Target sequence (uncharacterized protein ECU10_0060/ECU11_2080i from Encephalitozoon cuniculi): MRYLELGCISKTNKLFQKLQDLNPLLNIEIEAYSCKSSRRQRGRFVEKPLGYLLSALELRFPDYDFCGESWGSFRRKTLAEVLNEMTYSISTTHKNSDDVKEFVGFLEVILHRSVSLGGCEIFSYENRMGPFEDCLWYFSFLFFNKKQRRVVMLNAFMSRS

Starting sequence of the 63-residue minibinder: LSRRQREKLPEIFDFFIYVFVNGELTPDELKLAISLMRIVYNEGSVEAYRRLERLYLKAKARR

Predicted structure:
């Protein structure tokens, strides 16, 4: 696994930084990863795509140990469920529902730019003791496209003030 | 979409991302741009692309 440098992702993350300048407690990021190597845990190969998901998380959060994690830390989602959960989470800190729906629609467009969504298996990383344990709310979605050999990770969180 | 249209999409997309951050579109224009971009990506609609490009050129000319 390694970071996949996509021009659209670089431009998008720069714009997210400008949004964070306006609302510094909101953190949003997107990263793409090329799926190459098998993952090992305690000398055993981890099944795909679980190995890809864990390796992407390790690259993004190198200070955290994911070696004990399993499918129990992930939930499979549909795109509709992902969009609804993003809307719900962002709405807890933003009062204008039309603005939130528009922003979530914008995030969907970014995802379409980053990966072929129609061919993706979608996973939510859910671990209270992980890298997001101190946040007011967070989501961590991983979009795996087997044909493209790509994982896209979309993380968002609201820091405590 | 034609090859020319596909090659133009990144420029149009980047413009609308940029103006979204800077608040340079009306709410209705932003909703329309997002909707059209979703249709182009999901369906490859030439009509959605033409509407999106027209909106892009109009918004760009206003600046």
């Amino acid at each position: 696994m390694r970071y996949l440098e996509l021009g659209c992702i670089s431009k998008t993350n720069k714009l997210f930084q400008k949004l964070q300048d306006l609302n510094p407690l909101l953190n949003i990021e997107i990263e793409a990863y090329s799926c190459k190597s098998s993952r090992r845990q305690r000398g055993r190969f981890v099944e795909k795509p679980l190995g890809y998901l864990l390796s992407a998380l390790e690259l993004r959060f190198p200070d955290y140990d994911f070696c004990g994690e399993s499918w129990g830390s992930f939930r499979r989602k549909t795109l509709a469920e992902v969009l609804n959960e993003m809307t719900y989470s962002i709405s807890t800190t933003h009062k204008n529902s039309d603005d939130v729906k528009e922003f979530v629609g914008f995030l969907e467009v970014i995802l379409h730019r980053s990966v072929s969504l129609g061919g993706c298996e979608i996973f939510s990383y859910e671990n209270r003791m992980g890298p997001f344990e101190d946040c007011l709310w967070y989501f961590s979605f991983l979009f795996f496209n087997k044909k493209q050999r790509r994982v896209v990770m979309l993380n968002a969180f609201m820091s405590r003030s | 979409l034609s090859r020319r249209q596909r090659e133009k999409l990144p420029e149009i997309f980047d413009f609308f991302i940029y103006v979204f951050v800077n608040g340079e579109l009306t709410p209705d224009e932003l909703k329309l741009a997002i909707s059209l971009m979703r249709i182009v990506y999901n369906e490859g609609s030439v009509e959605a692309y033409r509407r999106l490009e027209r909106l892009y050129l109009k918004a760009k000319a206003r600046r």

The site lay on helices of the target, where the nonpolar residues Leu15, Phe106, Val109 and Ile110 were accompanied by Lys11, Lys18, Glu102, Glu108, His112 and Arg113. From helix 1 of the starting binder, Phe13, Ile17, Phe20 and Val21 covered the nonpolar group, while Asp14 formed salt bridges with target Lys11 and Arg113. From helix 2, binder Lys31, Ile34, Met37, Arg38, Tyr41 and Asn42 followed the target from Glu102 to His112.

All structures were computed, and every binding outcome was a prediction drawn from the modeled interface, not a measurement. Each mutant was compared with the parent sequence, meaning the best design up to that point.

## Mutant 1: R38H

R38H, in binder helix 2, left predicted affinity about the same and was not retained. Arg38 had rested against target Glu108 and formed a salt bridge with it; histidine stayed against the same residue and made a hydrogen bond instead. One polar interaction may have substituted for the other, although contacts also shifted elsewhere, with binder Phe16 reaching target Phe106 and binder Met37 leaving target Val109.

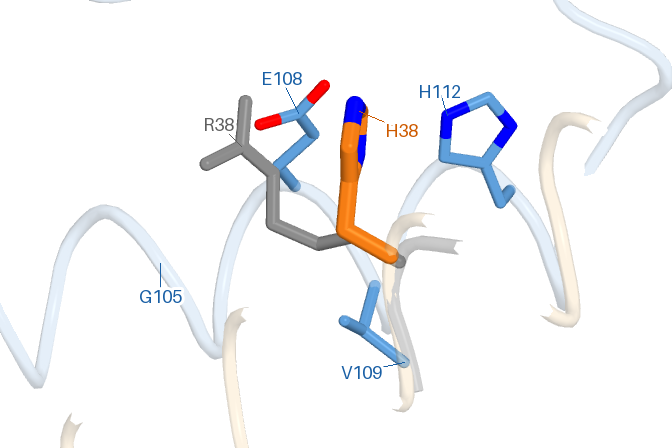
R38H, with the old side chain in gray, the new one in orange, and target Gly105, Glu108, Val109 and His112 in blue. Here and below, any dashes link polar atoms that lie close in one sampled model; the text follows the consensus of the predictions, so the two can differ.

## Mutant 2: F20I

With F20I in helix 1, predicted affinity rose sharply, and this mutant became the parent sequence. Both side chains lay against target Phe106, so the differences appeared at other positions. Binder Ile17, Tyr18 and Leu30 gained contacts with target Arg113, Lys11 and Glu102, respectively, while binder Phe13 parted from Arg113 and binder Lys31 from Glu102. The smaller, still hydrophobic isoleucine probably let both helices settle more favorably on the site.

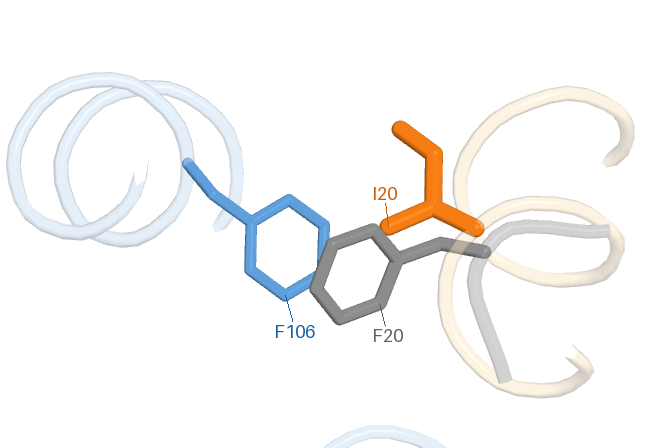
F20I beside target Phe106, with the old binder superimposed on the new pose.

## Mutant 3: V21D

The helix 1 replacement V21D ranked far worse than the parent sequence and was discarded. Valine had touched target Lys11, whereas aspartate formed a salt bridge and a backbone hydrogen bond with target Lys18. Binder Phe13 gained some packing, but binder Ile17 lost its contacts with target Ile110 and Arg113. The new polar interactions apparently could not repay this disturbance or the cost of placing a carboxylate near the nonpolar target residues Leu15 and Phe106.

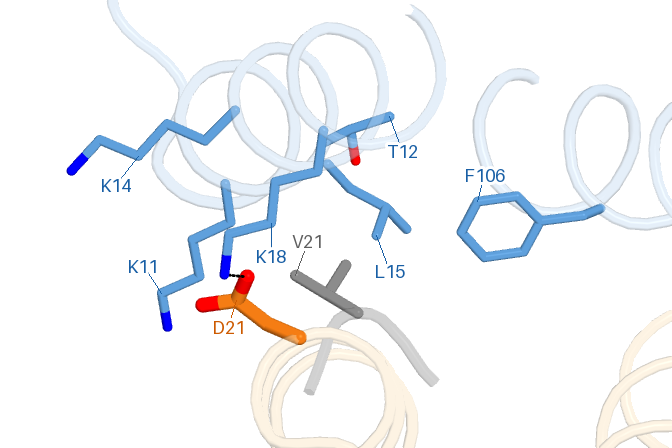
V21D among target Lys11, Thr12, Lys14, Leu15, Lys18 and Phe106.

## Mutant 4: L30K

Predicted binding was stronger with L30K in helix 2, and the replacement was carried forward. Leucine had offered only a nonpolar surface to target Glu102. Lysine preserved that contact and added a salt bridge, its long chain being suited both to packing and to reaching a carboxylate. Charge pairing was the likely benefit, perhaps helped by new contacts of binder Ile17 with target Val109 and binder Val21 with target Phe106.

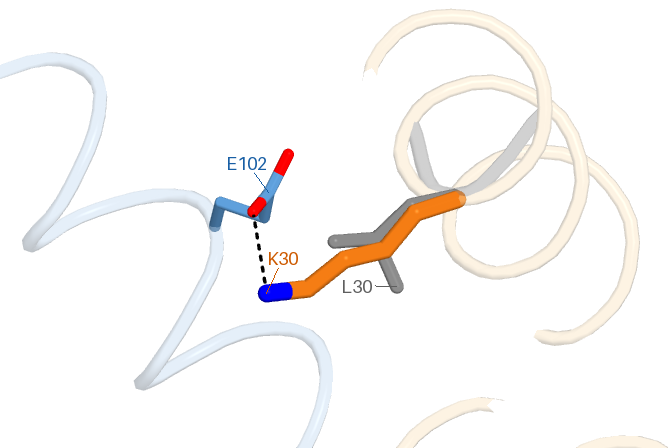
L30K next to target Glu102.

## Mutant 5: Y41L

Y41L, in helix 2, was predicted to be tolerated but brought no gain, so the parent sequence stood. Tyrosine had leaned on target His112, and leucine reached both His112 and Val109. Meanwhile, binder Phe13 and Ile17 lost contact with target Val109, suggesting that packing had been redistributed with little net effect.

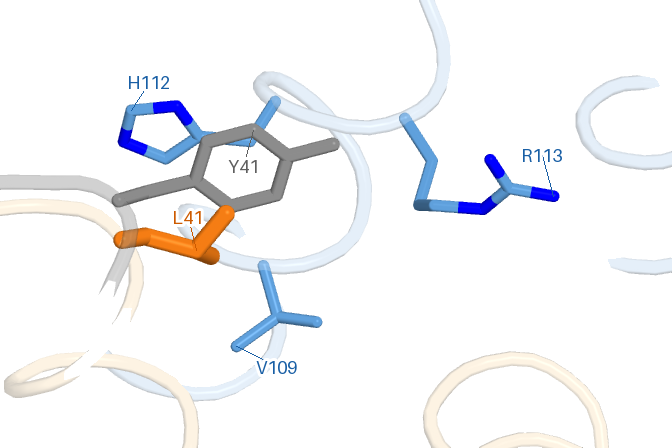
Y41L with target Val109, His112 and Arg113.

## Mutant 6: R38K

Predicted affinity fell with R38K, and arginine was kept. Lysine lay against target Gly105 and Glu108 as arginine had, but did not form the salt bridge to Glu108. Positive charge alone therefore seemed insufficient. Since a hydrogen-bonding histidine had been tolerated in an earlier parent sequence, the position probably needed a side chain whose geometry allowed a direct polar interaction with that glutamate.

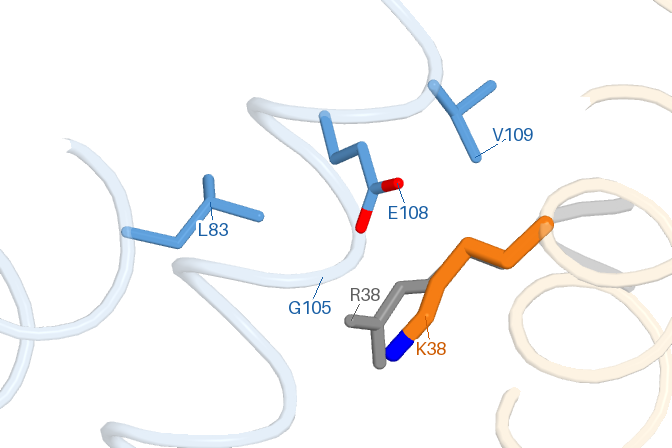
R38K near target Leu83, Gly105, Glu108 and Val109.

## Mutant 7: K30Y

K30Y was predicted to be highly damaging and was not adopted. Tyrosine still touched target Glu102 but could not reproduce the salt bridge made by lysine. Binder Lys31 took over that pairing, yet binder Ile17, Val21 and Ile34 lost contacts with target Val109, Phe106 and Glu102, respectively. A bridge from the neighboring position was apparently no substitute, and the bulky ring may also have unsettled the wider interface.

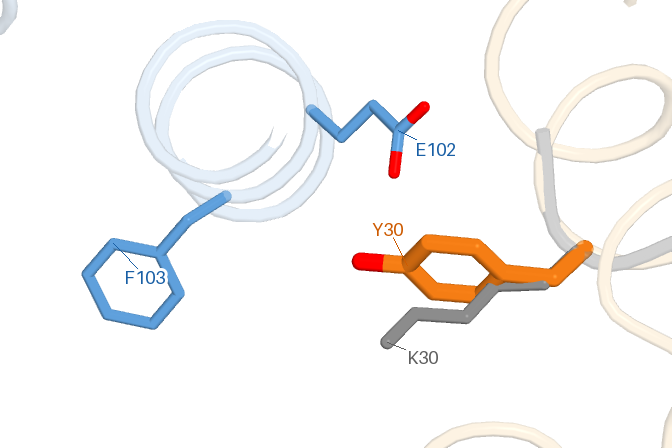
K30Y beside target Glu102 and Phe103.

## Mutant 8: Y18E

Y18E, in helix 1, ranked better and joined F20I and L30K in the parent sequence. Binder Tyr18 had no persistent contact with the target at this stage, whereas glutamate formed a salt bridge with target Lys11. No other contacts changed, so the gain most plausibly came from giving an otherwise idle position a charge complementary to the nearby lysine.

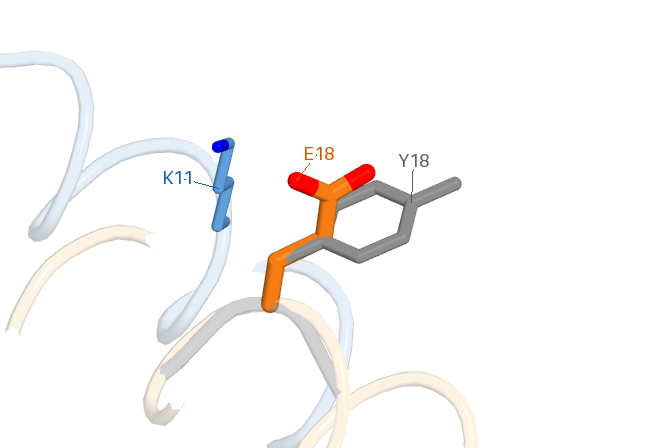
Y18E next to target Lys11.

## Mutant 9: Y41L

When Y41L was made in the parent sequence carrying Y18E, predicted affinity was lower, and tyrosine stayed. Leucine again added target Val109 to the existing His112 contact, and binder Phe13 again lost Val109. This time binder Val21 also left target Leu15, while binder Lys30 lost its packing against target Glu102 and approached the like-charged target Lys18. These changes may have outweighed gains such as a hydrogen bond from binder Asn22 to target Lys14. Tolerance in one background did not carry over to the next.

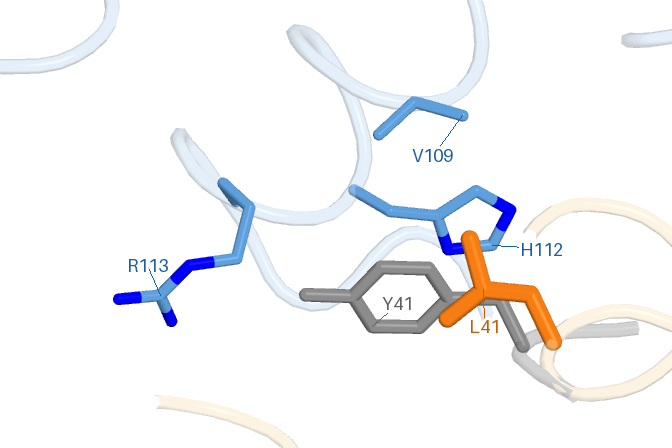
Y41L alongside target Val109, His112 and Arg113.

## Mutant 10: I34H

Predicted binding was much weaker with I34H in helix 2, which was rejected. Isoleucine had fitted against target Glu102, Gly105 and Phe106, where the absence of a glycine side chain allows close approach to the helix. The mutant could not be placed with confidence, so its contacts offered no explanation. A polar, planar ring may simply have been a poor match for this surface.

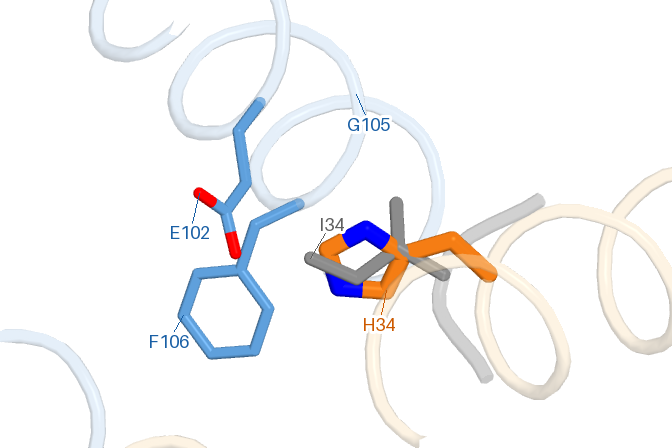
I34H with target Glu102, Gly105 and Phe106.

## Mutant 11: V21Y

V21Y ranked about level with the parent sequence and was not taken forward. Tyrosine preserved the contacts of valine with target Leu15 and Phe106 and extended to Phe103. Elsewhere, binder Phe13 gained target Ile110, but binder Asp14 lost its salt bridge to target Arg113, and binder Ile17 withdrew from Ile110 and Arg113. The ring seemed to be accommodated, with its extra packing offset by losses along helix 1.

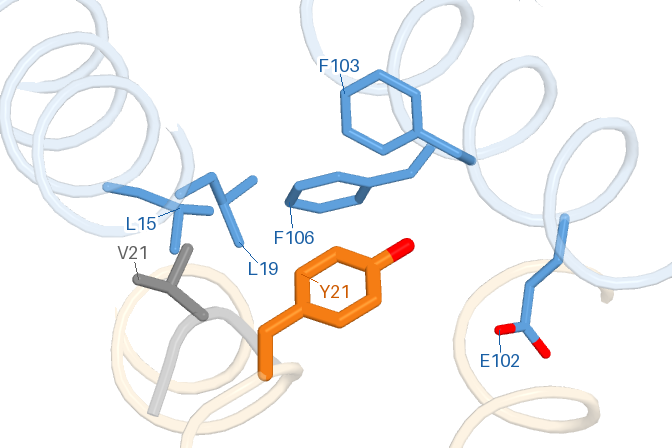
V21Y among target Leu15, Leu19, Glu102, Phe103 and Phe106, with the old binder superimposed on the new pose.

## Mutant 12: P27D

Predicted affinity was essentially unchanged by P27D in helix 2, and proline remained. Both residues only grazed target Glu102, and the other contacts were unaltered. The position was probably too peripheral for the added negative charge to matter.

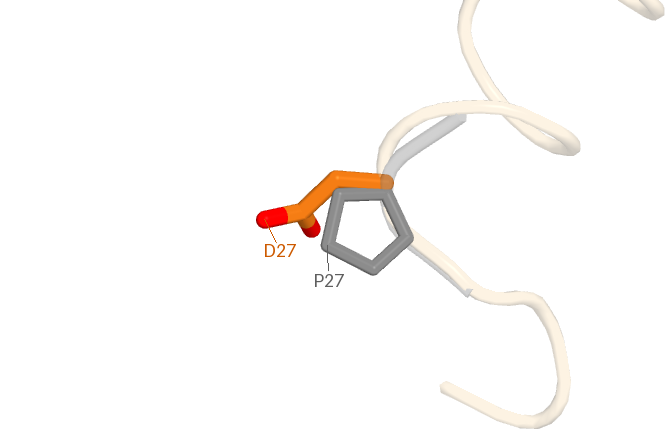
P27D, with no target residue near enough to be shown.

## Mutant 13: Y41F

Y41F was predicted to be tolerated, without an advantage that would change the parent sequence. Phenylalanine lay against target His112 as tyrosine had, although binder Phe13 lost its contact with target Val109. The tyrosine hydroxyl thus appeared dispensable, with the six-membered aromatic ring supplying the useful contact.

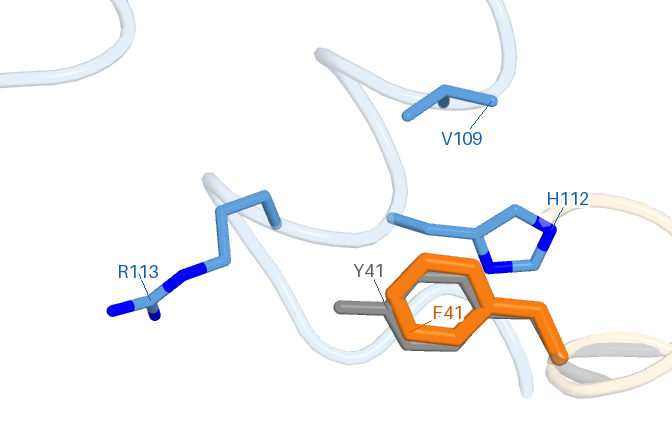
Y41F near target Val109, His112 and Arg113.

## Mutant 14: I34Y

Predicted affinity fell steeply with I34Y, so isoleucine was retained. Tyrosine touched the same target residues, Glu102, Gly105 and Phe106, but binder Phe13, Val21 and Arg38 lost contacts with target Val109, Leu15 and Gly105, respectively. A new hydrogen bond from binder Tyr41 to the backbone of target His112 did not compensate. Together with I34H, this suggested that the close approach at Gly105 suited a compact aliphatic side chain far better than a ring.

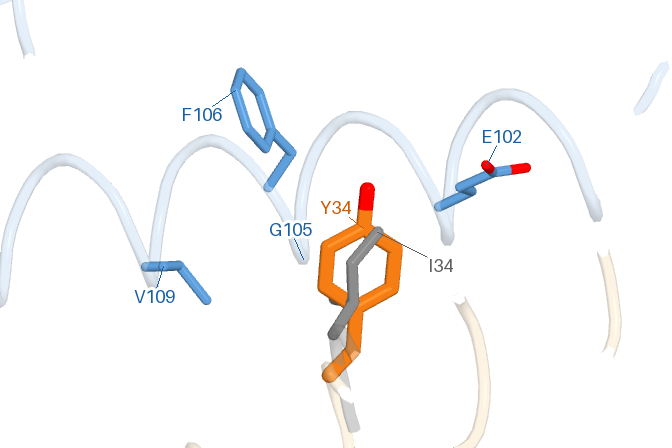
I34Y beside target Glu102, Gly105, Phe106 and Val109.

## Mutant 15: Y41H

The Y41H mutant ranked worse and was set aside. Histidine maintained the contact of tyrosine with target His112, while binder Lys30 lost packing against target Glu102 and binder Glu18 gained packing against target Lys11. These shifts did not clearly explain the result. Because phenylalanine was tolerated in this parent sequence and leucine and histidine were not, the position seemed to prefer a side chain both aromatic and hydrophobic.

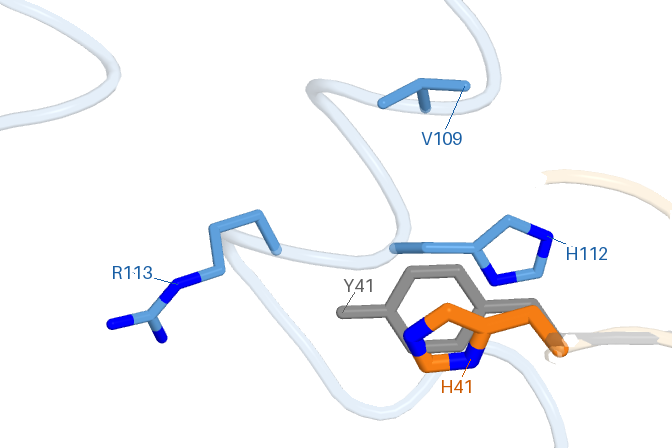
Y41H with target Val109, His112 and Arg113.

## Mutant 16: I20W

I20W gave much weaker predicted binding and was dropped. Isoleucine had contacted target Phe106, and tryptophan spread to target Leu15 and Glu102 as well. Although some contacts formed elsewhere, binder Val21 lost Leu15 and binder Ile34 lost Glu102, as though the indole had displaced them. This agreed with F20I in suggesting that a large aromatic residue here hindered the seating of its neighbors, even when it touched more of the target itself.

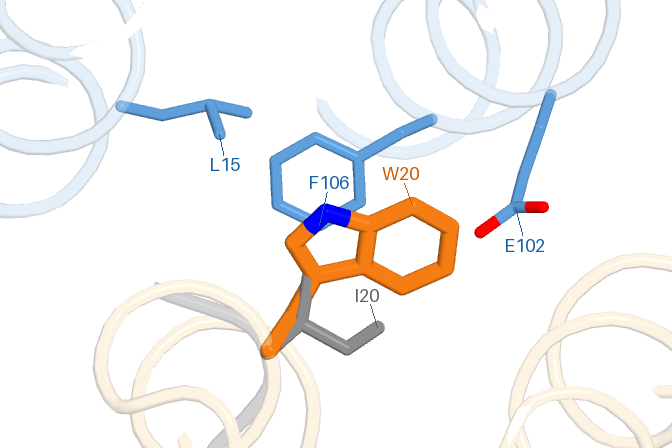
I20W among target Leu15, Glu102 and Phe106.

## Mutant 17: M37V

The helix 2 replacement M37V was predicted to be severely damaging, and methionine was kept. Valine still touched target Val109, but binder Asn42 lost its hydrogen bond to target His112, and helix 1 contacts shifted, with binder Phe13 leaving Val109 and binder Val21 moving from target Leu15 to Thr12. The short, branched side chain may have required the binder to reposition to reach a surface that flexible methionine met easily. The lower helix propensity of valine could also have contributed.

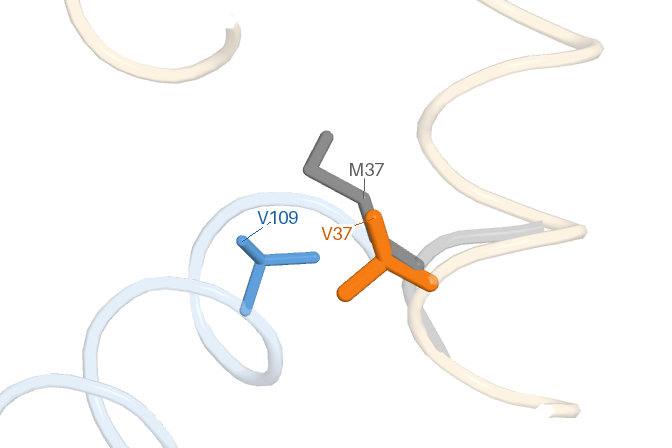
M37V next to target Val109.

## Mutant 18: E43N

E43N, in helix 2, made no appreciable difference to predicted binding and was not incorporated. Neither glutamate nor asparagine held a lasting contact with the target, consistent with a position outside the interface where removal of a charge had little effect.

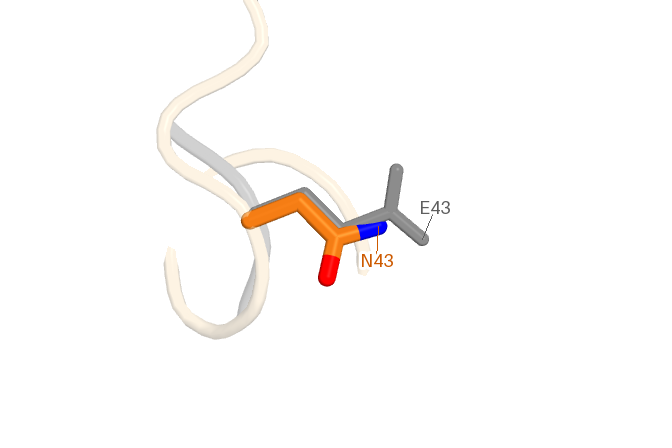
E43N, with no target residue close enough to appear.

## Mutant 19: V21W

With V21W, predicted affinity was far lower, and the parent sequence was left as it was. Valine had spanned target Leu15 and Phe106. Tryptophan kept Leu15 but gave up Phe106, lying instead against target Lys14 and Lys18. Bulk alone was an incomplete explanation, since tyrosine had been tolerated; more likely, the larger fused ring could not fit toward Phe106 and turned to a more polar surface.

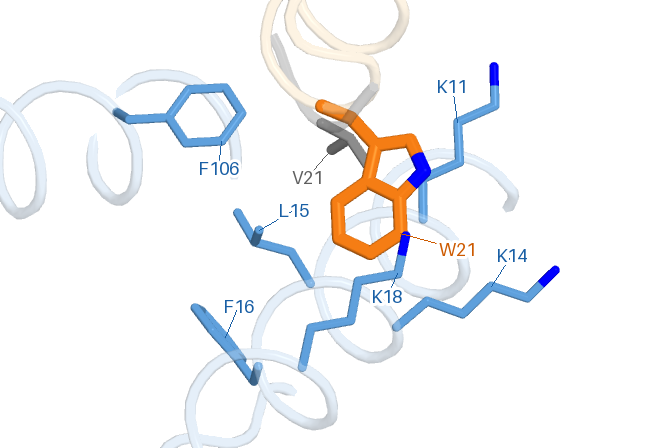
V21W among target Lys11, Lys14, Leu15, Phe16, Lys18 and Phe106.

## Final design and site preferences

The best design overall was mutant 8, which combined F20I, L30K and Y18E. It ranked far better than the starting sequence, and its interface was predicted with confidence.

Final sequence: LSRRQREKLPEIFDFFIEVIVNGELTPDEKKLAISLMRIVYNEGSVEAYRRLERLYLKAKARR

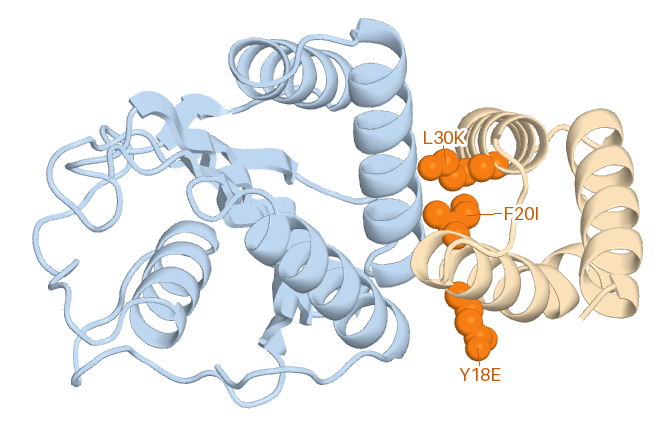
The whole final complex, with the target in pale blue, the binder in pale orange, and side chains that differ from the start as orange spheres.

The predictions favored a closely fitted nonpolar core, with binder Phe13, Ile17, Ile20, Val21, Ile34 and Met37 covering target Leu15, Gly105, Phe106, Val109 and Ile110. Among the residues tried, isoleucine was preferred at binder positions 20 and 34, and the longer methionine at 37. Position 21 accepted valine or tyrosine, both of which reached target Leu15 and Phe106. At position 41, tyrosine or phenylalanine was the favored partner for target His112.

Around this core, the predictions favored direct charge pairs: binder Glu18 with target Lys11, binder Lys30 with target Glu102, and binder Arg38 with target Glu108, where a hydrogen-bonding histidine was also tolerated in the starting sequence. Binder Asp14 paired with target Arg113, and binder Asn42 hydrogen-bonded to target Glu108 and His112, although these two binder residues, like Phe13 and Ile17, were never varied. The single replacements at peripheral positions 27 and 43 mattered little.

The choices predicted to be worth avoiding were large aromatics at binder position 20, aspartate or tryptophan at 21, tyrosine at 30, rings at 34, valine at 37, lysine at 38, and histidine or, in the final background, leucine at 41. An added contact generally offered no predicted advantage when it came at the expense of the surrounding core.